# An antibody Fv against a Clostridium YcxB family protein

A histidine on a loop, near a helix bearing both acidic and hydrophobic side chains, marked this site on a Clostridium YcxB family protein. All structures and binding effects here were computed, not measured, and may be mistaken.

The target sequence was: MNIFYELKKDECIDFIMTKIENNDNYKKSIKKKLFKFWLKYIILTFLVSFTLSIGRGNKVKLLYIISLIFSIYYVKKGKEHFKQQTKQILYRNLQIDKDSNEKISLEIDHSNIIYNIGTMKNIYALGDIKSVFEDSDGILIEVLDNRYILIPSRAFNDSNKKKEFMEIIKLNIDRTCTMNIDEKLIQMAI

The starting Fv was: VH: EVQLLESGGGLVQPGGSLRLSCAASGFTIRYFLMSWVRQAPGKGLELVSDIVTKSDSVATYYSDSVKDRFTISRDDSKNTLYLQMNSLRAEDTAVYYCTVTVKGAPAYWGQGTLVTVSS VL: DIQLTQSPSSLSASVGDRVTITCRASQSVTYGSTSYLHWYQQKPGKAPKLLIYRASRLESGVPSRFSGSGSGTDFTLTISSLQPEDFATYYCQHNYEYPYTFGGGTKVEIK

Co-folded model of the target and the binder:
Amino acid sequence: MNIFYELKKDECIDFIMTKIENNDNYKKSIKKKLFKFWLKYIILTFLVSFTLSIGRGNKVKLLYIISLIFSIYYVKKGKEHFKQQTKQILYRNLQIDKDSNEKISLEIDHSNIIYNIGTMKNIYALGDIKSVFEDSDGILIEVLDNRYILIPSRAFNDSNKKKEFMEIIKLNIDRTCTMNIDEKLIQMAI
Amino acid sequence: EVQLLESGGGLVQPGGSLRLSCAASGFTIRYFLMSWVRQAPGKGLELVSDIVTKSDSVATYYSDSVKDRFTISRDDSKNTLYLQMNSLRAEDTAVYYCTVTVKGAPAYWGQGTLVTVSS
Amino acid sequence: DIQLTQSPSSLSASVGDRVTITCRASQSVTYGSTSYLHWYQQKPGKAPKLLIYRASRLESGVPSRFSGSGSGTDFTLTISSLQPEDFATYYCQHNYEYPYTFGGGTKVEIK
Repeated sequence: MNIFYELKKDECIDFIMTKIENNDNYKKSIKKKLFKFWLKYIILTFLVSFTLSIGRGNKVKLLYIISLIFSIYYVKKGKEHFKQQTKQILYRNLQIDKDSNEKISLEIDHSNIIYNIGTMKNIYALGDIKSVFEDSDGILIEVLDNRYILIPSRAFNDSNKKKEFMEIIKLNIDRTCTMNIDEKLIQMAI
Repeated sequence: EVQLLESGGGLVQPGGSLRLSCAASGFTIRYFLMSWVRQAPGKGLELVSDIVTKSDSVATYYSDSVKDRFTISRDDSKNTLYLQMNSLRAEDTAVYYCTVTVKGAPAYWGQGTLVTVSS
Repeated sequence: DIQLTQSPSSLSASVGDRVTITCRASQSVTYGSTSYLHWYQQKPGKAPKLLIYRASRLESGVPSRFSGSGSGTDFTLTISSLQPEDFATYYCQHNYEYPYTFGGGTKVEIK
């Protein structure tokens, strides 16, 4: 079976991020980090405003308004900061192929996945696949420890081809060595 | 679930011909290595023939004992494997099994079909 | 051609016994970390059933009393506590290179 597709920049990482962000344990961890970050900023703002308000009139009122505006801005920046921190952790710990608009050729046969990206050819034995995750958006395959390839659902001409691909994978997975990739990735991100 | 059902065995005279069939279900045979393996009465197991798709081409293998007499084929639209056996000899008397290789080993086997070559 | 020699050719054992069957290849059937040697159980009038694939991996639905070990040319199948349903003939098989061959079999009889 031959599958041809093109990934957008960061699409594999963004796919993984989407699945991590929907996990309750990850949400709880990020909410706790955001609260600590926000609380630290609020305390600092109050200390600065209190120090400047001693013996001062209307200029202090303007400083409070400016500080309030910056607190809203820093809460938004804090959300984006922790999201980018998680992406950096994933990039550092996962072996994901370069994020480019290069065309991908994937062939699956009775024993191997042959993955071509640009001029690079990679051959992975089906028996060595560590884990597979599938949903309506695509298929995520762990071909080596911490090395993932993404096949988005749009890469299949129809749902029957996606089903046939999953049939080949599921019959060839070594269930005694399979790990839950959601749990591993979530623990890595926390 | 994976299932394999052999048919077409029987009694035939030396020099005769038979065609064995293996109806497969639960998987698409085009994507897997399919094999015929035989076992003579009271004897061990012997690979007869393999068929697989490699790089969009069909590749086959035959054991030396059956080469040029037997032909393996498949019909992907019927999900069925075939073995055409010609110029049959007494030593071809065996139970013939259809098997599929999964995870690098012949993992699923049919119940077999008996071929008896006798005058 | 790679020949597989099984030992013993037959054995008798009691329920609960530890049984060890060996398979020796005439040349290595291991490439890298992967051994292309498999173990089968066959009962009279039935098709072979895969027990162990790639020397040591337990097939789904096979009881944990079965285990496999070895690499290169020497391989073993072990039944840790023999049960009455384990009365059968056991075969090793390689698919390292053509022709793929089977061992001569080991018949396990229960006393």

Numbering ran sequentially along each chain, with binder residues labelled VH or VL. Each variant was built on, and compared with, the best design so far: the template.

## The helix and its neighbors

At the outset, VH CDR-H1 and CDR-H3 met the target helix running from E164 to N172. VH L33 and V52 rested on target H110, while VL R57 paired with target D174.

The complex with the VH Y31F/T53R variant was predicted to bind far less tightly than the template. VH Y31 had touched target M1, E164 and I168 and hydrogen-bonded to E164, while VH T53 had grazed target D109. No reliable pose emerged, so the lost hydroxyl and the long arginine remained equally suspect.

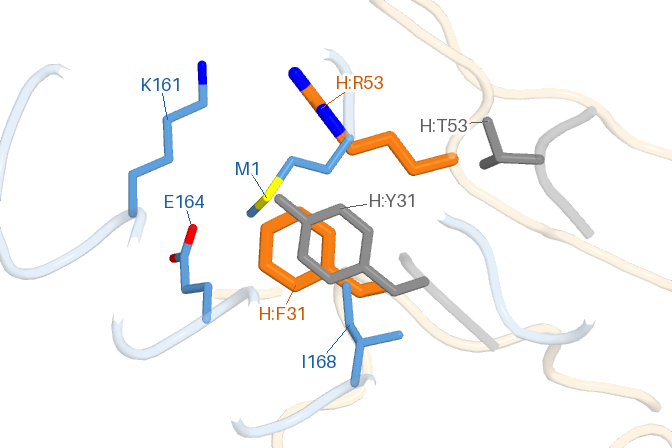
VH Y31F/T53R near target M1, E164 and I168, with old side chains gray, new ones orange and target residues blue. Dashes in these pictures mark polar contacts in a single prediction; only those that persist from model to model count as bonds in the text.

Incorporating VH D56L/V102Y was expected to reduce affinity sharply. VH D56 had hydrogen-bonded to target N2, and VH V102 had leaned on target L171. The variant found no convincing placement, perhaps because leucine could not make that bond or because tyrosine crowded the helix.

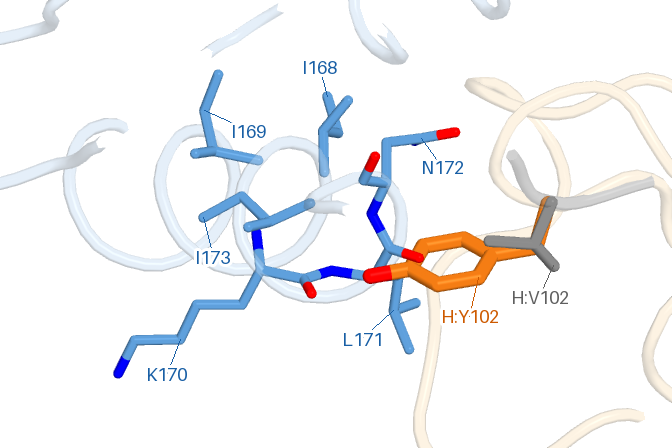
VH V102Y, laid onto the template's pose, near target I168, L171 and N172.

For VH Y31L, the predicted effect on binding was favorable. Leucine gave up the hydrogen bond to target E164 and the contact with M1, and lay against E164, E167 and I168. VH F32 also reached target E167, while salt bridges appeared from VH R30 to target E164 and from VL R54 to target D128. The compact hydrophobic side chain may have let the Fv settle better. This became the template.

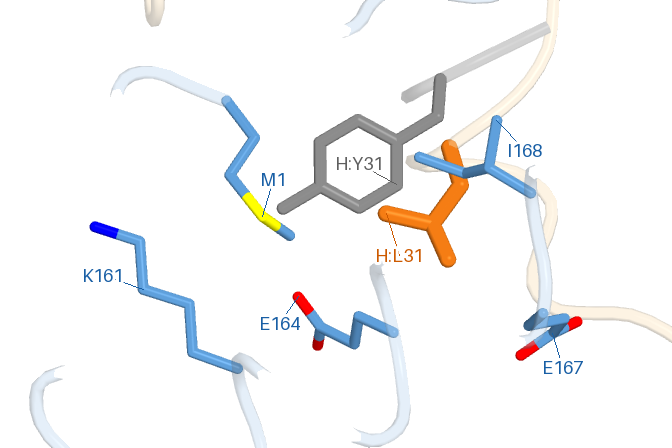
VH Y31L near target M1, E164, E167 and I168.

Following VH R30H/K103M, the modelled complex was less stable. Methionine kept lysine's backbone hydrogen bond and packing with target N172, but histidine only brushed target E164, where arginine had formed a salt bridge. That lost pairing was the likelier cause, though it was not tested separately.

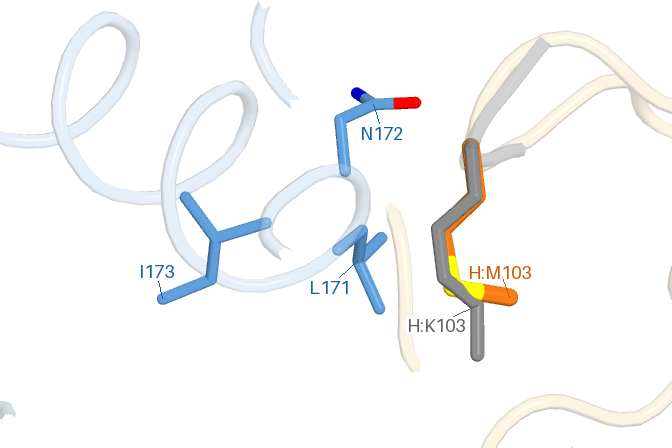
VH K103M near target L171, N172 and I173.

The VH K103G/VL R57M variant was computed to bind much less tightly than the template, and had no dependable pose. Glycine removed the side chain beside target N172. Methionine could replace neither arginine's salt bridges to target D128 and D174 nor its hydrogen bond to the G127 backbone. Either loss could have mattered.

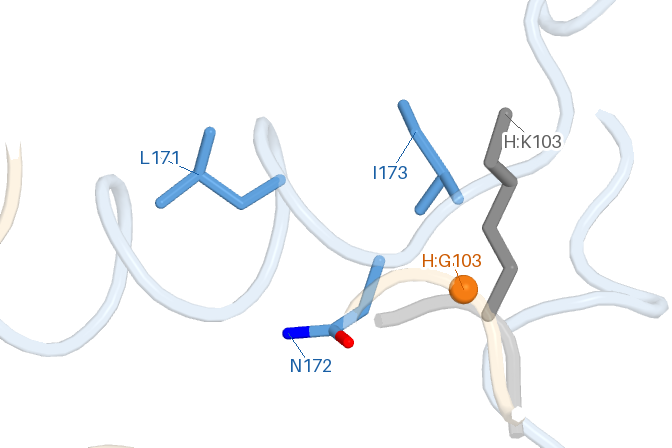
VH K103G near target L171, N172 and I173.

## Around the histidine and across CDR-H1

Introducing VH L33Y lowered the predicted affinity. Tyrosine touched target H110 as leucine had, but hydrogen bonds from VH S55 to target E107 and from VL R54 to the target G127 backbone disappeared. The larger ring may have nudged the Fv out of position.

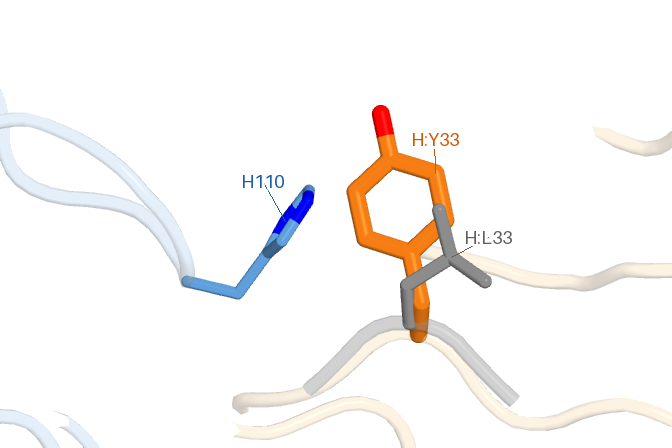
VH L33Y beside target H110.

For VH F32K/VL R54K, the forecast for binding was strongly unfavorable, with no trustworthy pose. VH F32 had covered target E167, I168 and L171, a largely nonpolar surface probably ill suited to lysine. VL R54 had engaged target G127 and D128, and lysine there kept the charge but offered fewer hydrogen-bond donors.

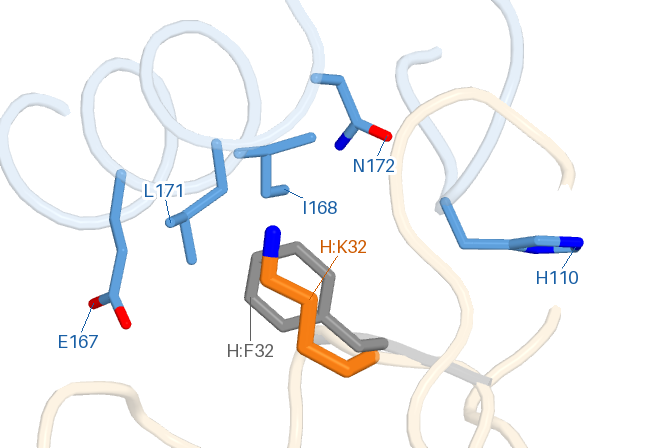
VH F32K, laid onto the template's pose, near target E167, I168 and L171.

After VH L31R/VL L58F, the complex was predicted to be far less stable and could not be placed reliably. VL L58 had made no lasting contact, whereas VH L31 had sat on target E164, E167 and I168. Suspicion therefore fell on putting a charge against I168, though the pair could not be separated.

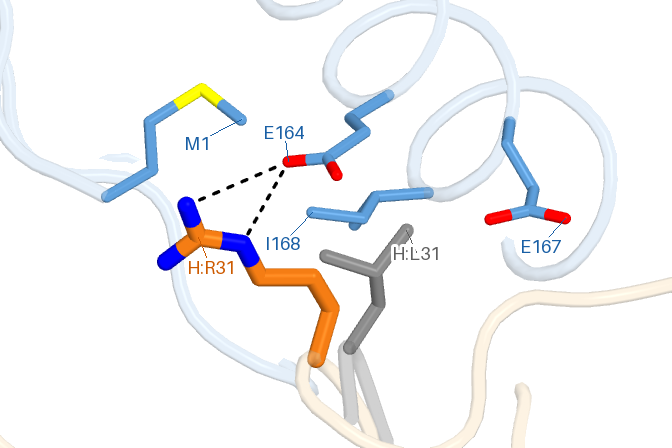
VH L31R near target M1, E164, E167 and I168.

The complex with the VH T101E/VL V29I variant was modelled as binding more tightly than the template. VH T101 had scarcely reached target H110, but the longer glutamate lay against it and formed a hydrogen bond, as suits a carboxylate beside an imidazole. VL residue 29 made no steady contact before or after, and VL R54 let go of target G127. The glutamate was the plausible contributor, but was never tested alone. Both changes joined the template.

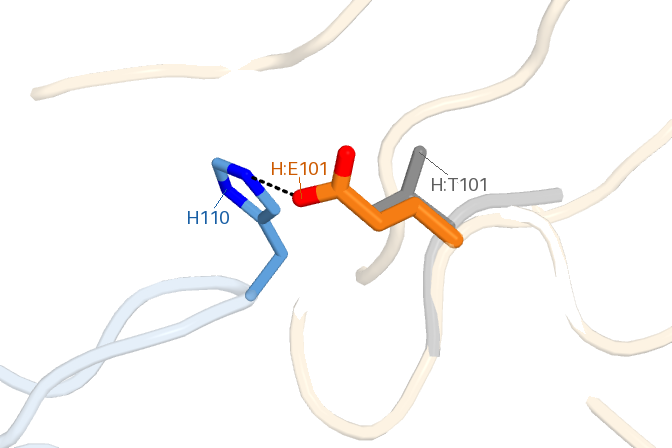
VH T101E beside target H110.

## The hydrophobic face of the helix

Incorporating VH F32E/V102N was expected to cut affinity steeply. Both original residues had rested on target L171, with VH F32 also covering E167 and I168. No credible pose remained. Polar groups probably suited this patch poorly, and the glutamate may also have been repelled by target E167.

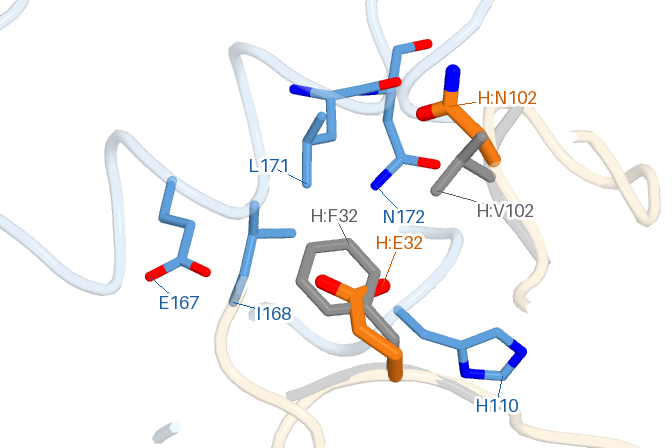
VH F32E/V102N, laid onto the template's pose, near target E167, I168 and L171.

For VH F32Y, the computed effect on binding was very unfavorable. Tyrosine kept target L171 and hydrogen-bonded to the E167 backbone, and VH V102 gained contact with target N172. However, the ring no longer packed against E167 or I168. Accommodating one hydroxyl apparently cost more than the new bond returned.

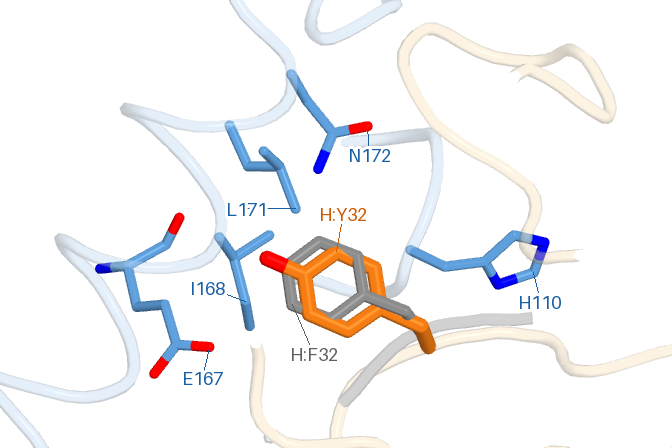
VH F32Y near target E167, I168, L171 and N172.

## Between the loop and the helix

Following VH L33Y, now on the template carrying VH E101, the predicted complex was much less stable. Tyrosine again held target H110, but VH V52 lost it, and the hydrogen bonds from VH S55 to target E107 and VH D56 to target N2 vanished. Extra bulk here seemed to displace CDR-H2.

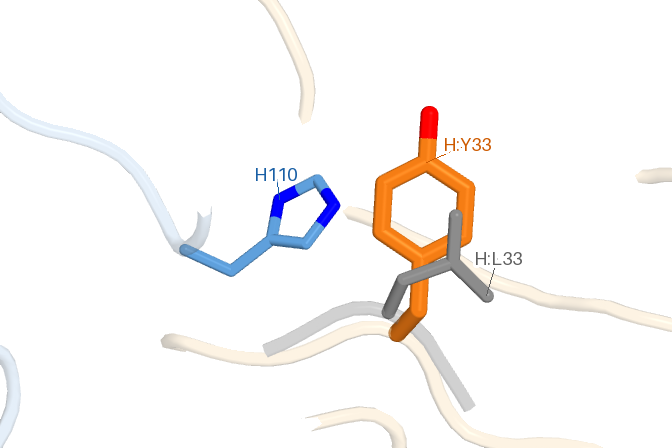
VH L33Y on the VH E101 template, beside target H110.

The VH L31K variant was predicted to bind far less tightly than the template. Leucine's packing on target E164, E167 and I168 gave way to no well-defined pose. The flanking glutamates might have seemed to invite a positive charge, but this single change suggested that nonpolar contact counted for more.

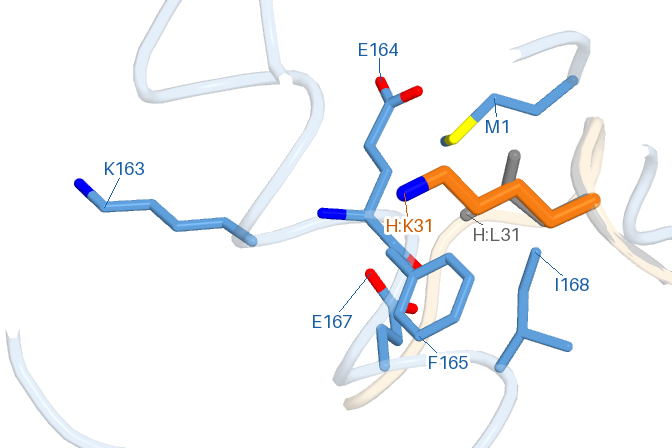
VH L31K, laid onto the template's pose, near target E164, E167 and I168.

Introducing VH L31H/V102I reduced the modelled affinity. Histidine hydrogen-bonded to target E164 and touched E164 and I168, much as the original tyrosine had, while isoleucine stayed on target L171. Both VH residues 31 and 32 lost target E167, and VH F27 lost L171. CDR-H1 apparently sat less snugly, though either change could have shifted it.

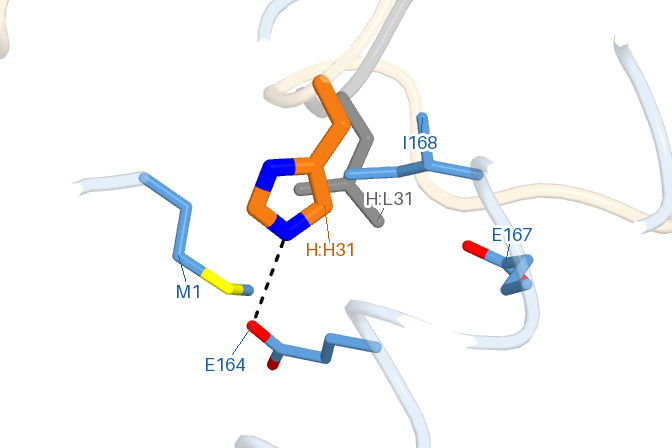
VH L31H near target M1, E164, E167 and I168.

For VH R30N/L33Q, the binding prediction was heavily unfavorable. Asparagine lost arginine's salt bridge and had no stable contact with the target. Glutamine traded packing on target H110 for a hydrogen bond, and VH V52 slipped off H110 too. That bond apparently could not offset the combined losses.

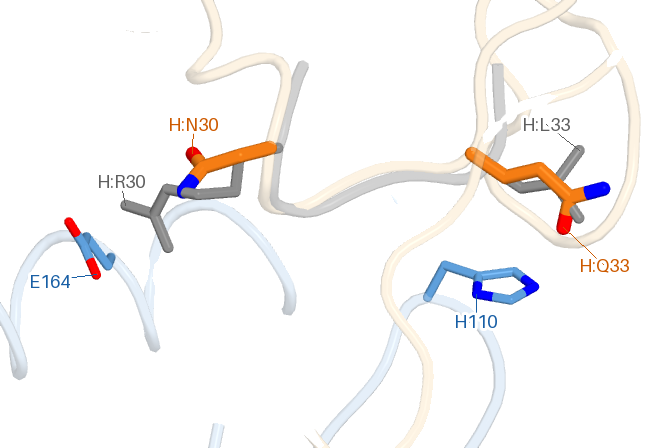
VH R30N/L33Q with target E164 and H110.

After VH F32L, the computed complex was less stable. Leucine touched target H110 instead of E167, I168 and L171, while VH L31 exchanged target E164 for M1. Being hydrophobic was seemingly not enough, since the smaller side chain left the helix face that the ring had covered.

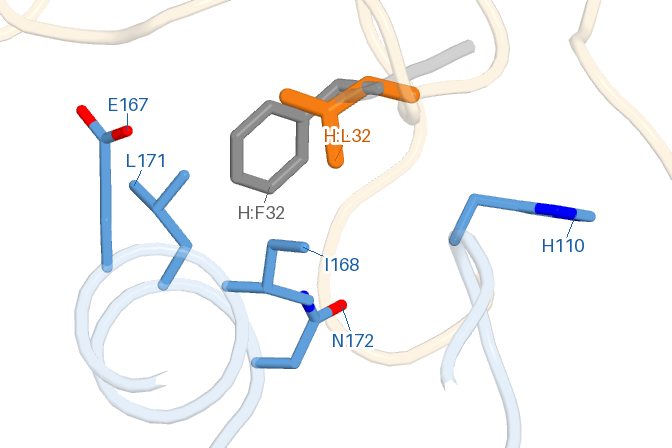
VH F32L near target H110, E167, I168 and L171.

## The whole interface

The best design carried VH Y31L/T101E and VL V29I. It was predicted to bind far better than the start, with moderate confidence in the interface.

Its sequence was: VH: EVQLLESGGGLVQPGGSLRLSCAASGFTIRLFLMSWVRQAPGKGLELVSDIVTKSDSVATYYSDSVKDRFTISRDDSKNTLYLQMNSLRAEDTAVYYCTVEVKGAPAYWGQGTLVTVSS VL: DIQLTQSPSSLSASVGDRVTITCRASQSITYGSTSYLHWYQQKPGKAPKLLIYRASRLESGVPSRFSGSGSGTDFTLTISSLQPEDFATYYCQHNYEYPYTFGGGTKVEIK

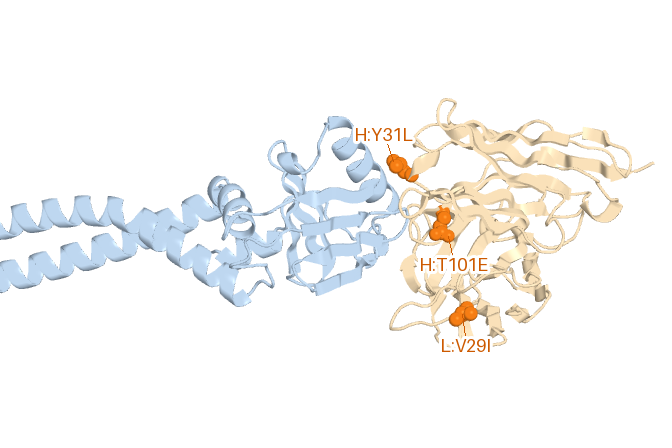
The final complex, with the target pale blue, the binder pale orange and side chains differing from the start as orange spheres.

On the helix, the predictions favored a compact hydrophobic residue at VH 31 and phenylalanine at VH 32, covering target I168, with VH F27 and V102 joining F32 on target L171. At target H110, they favored leucine at VH 33 and, more tentatively, glutamate at VH 101.

Polar contacts surrounded these patches: VH R30 with target E164, VH T28 with E167, VH K103 with N172, and VH S55 and D56 with E107 and N2. VL R54 and R57 paired with target D128, and VL Y53 hydrogen-bonded to D174. These looked worth keeping, although none was tested alone.

The predictions argued against positive charge at VH 31, tyrosine at VH 33, and every replacement tried for VH F32. Above all, they discouraged trading nonpolar packing for a new hydrogen bond.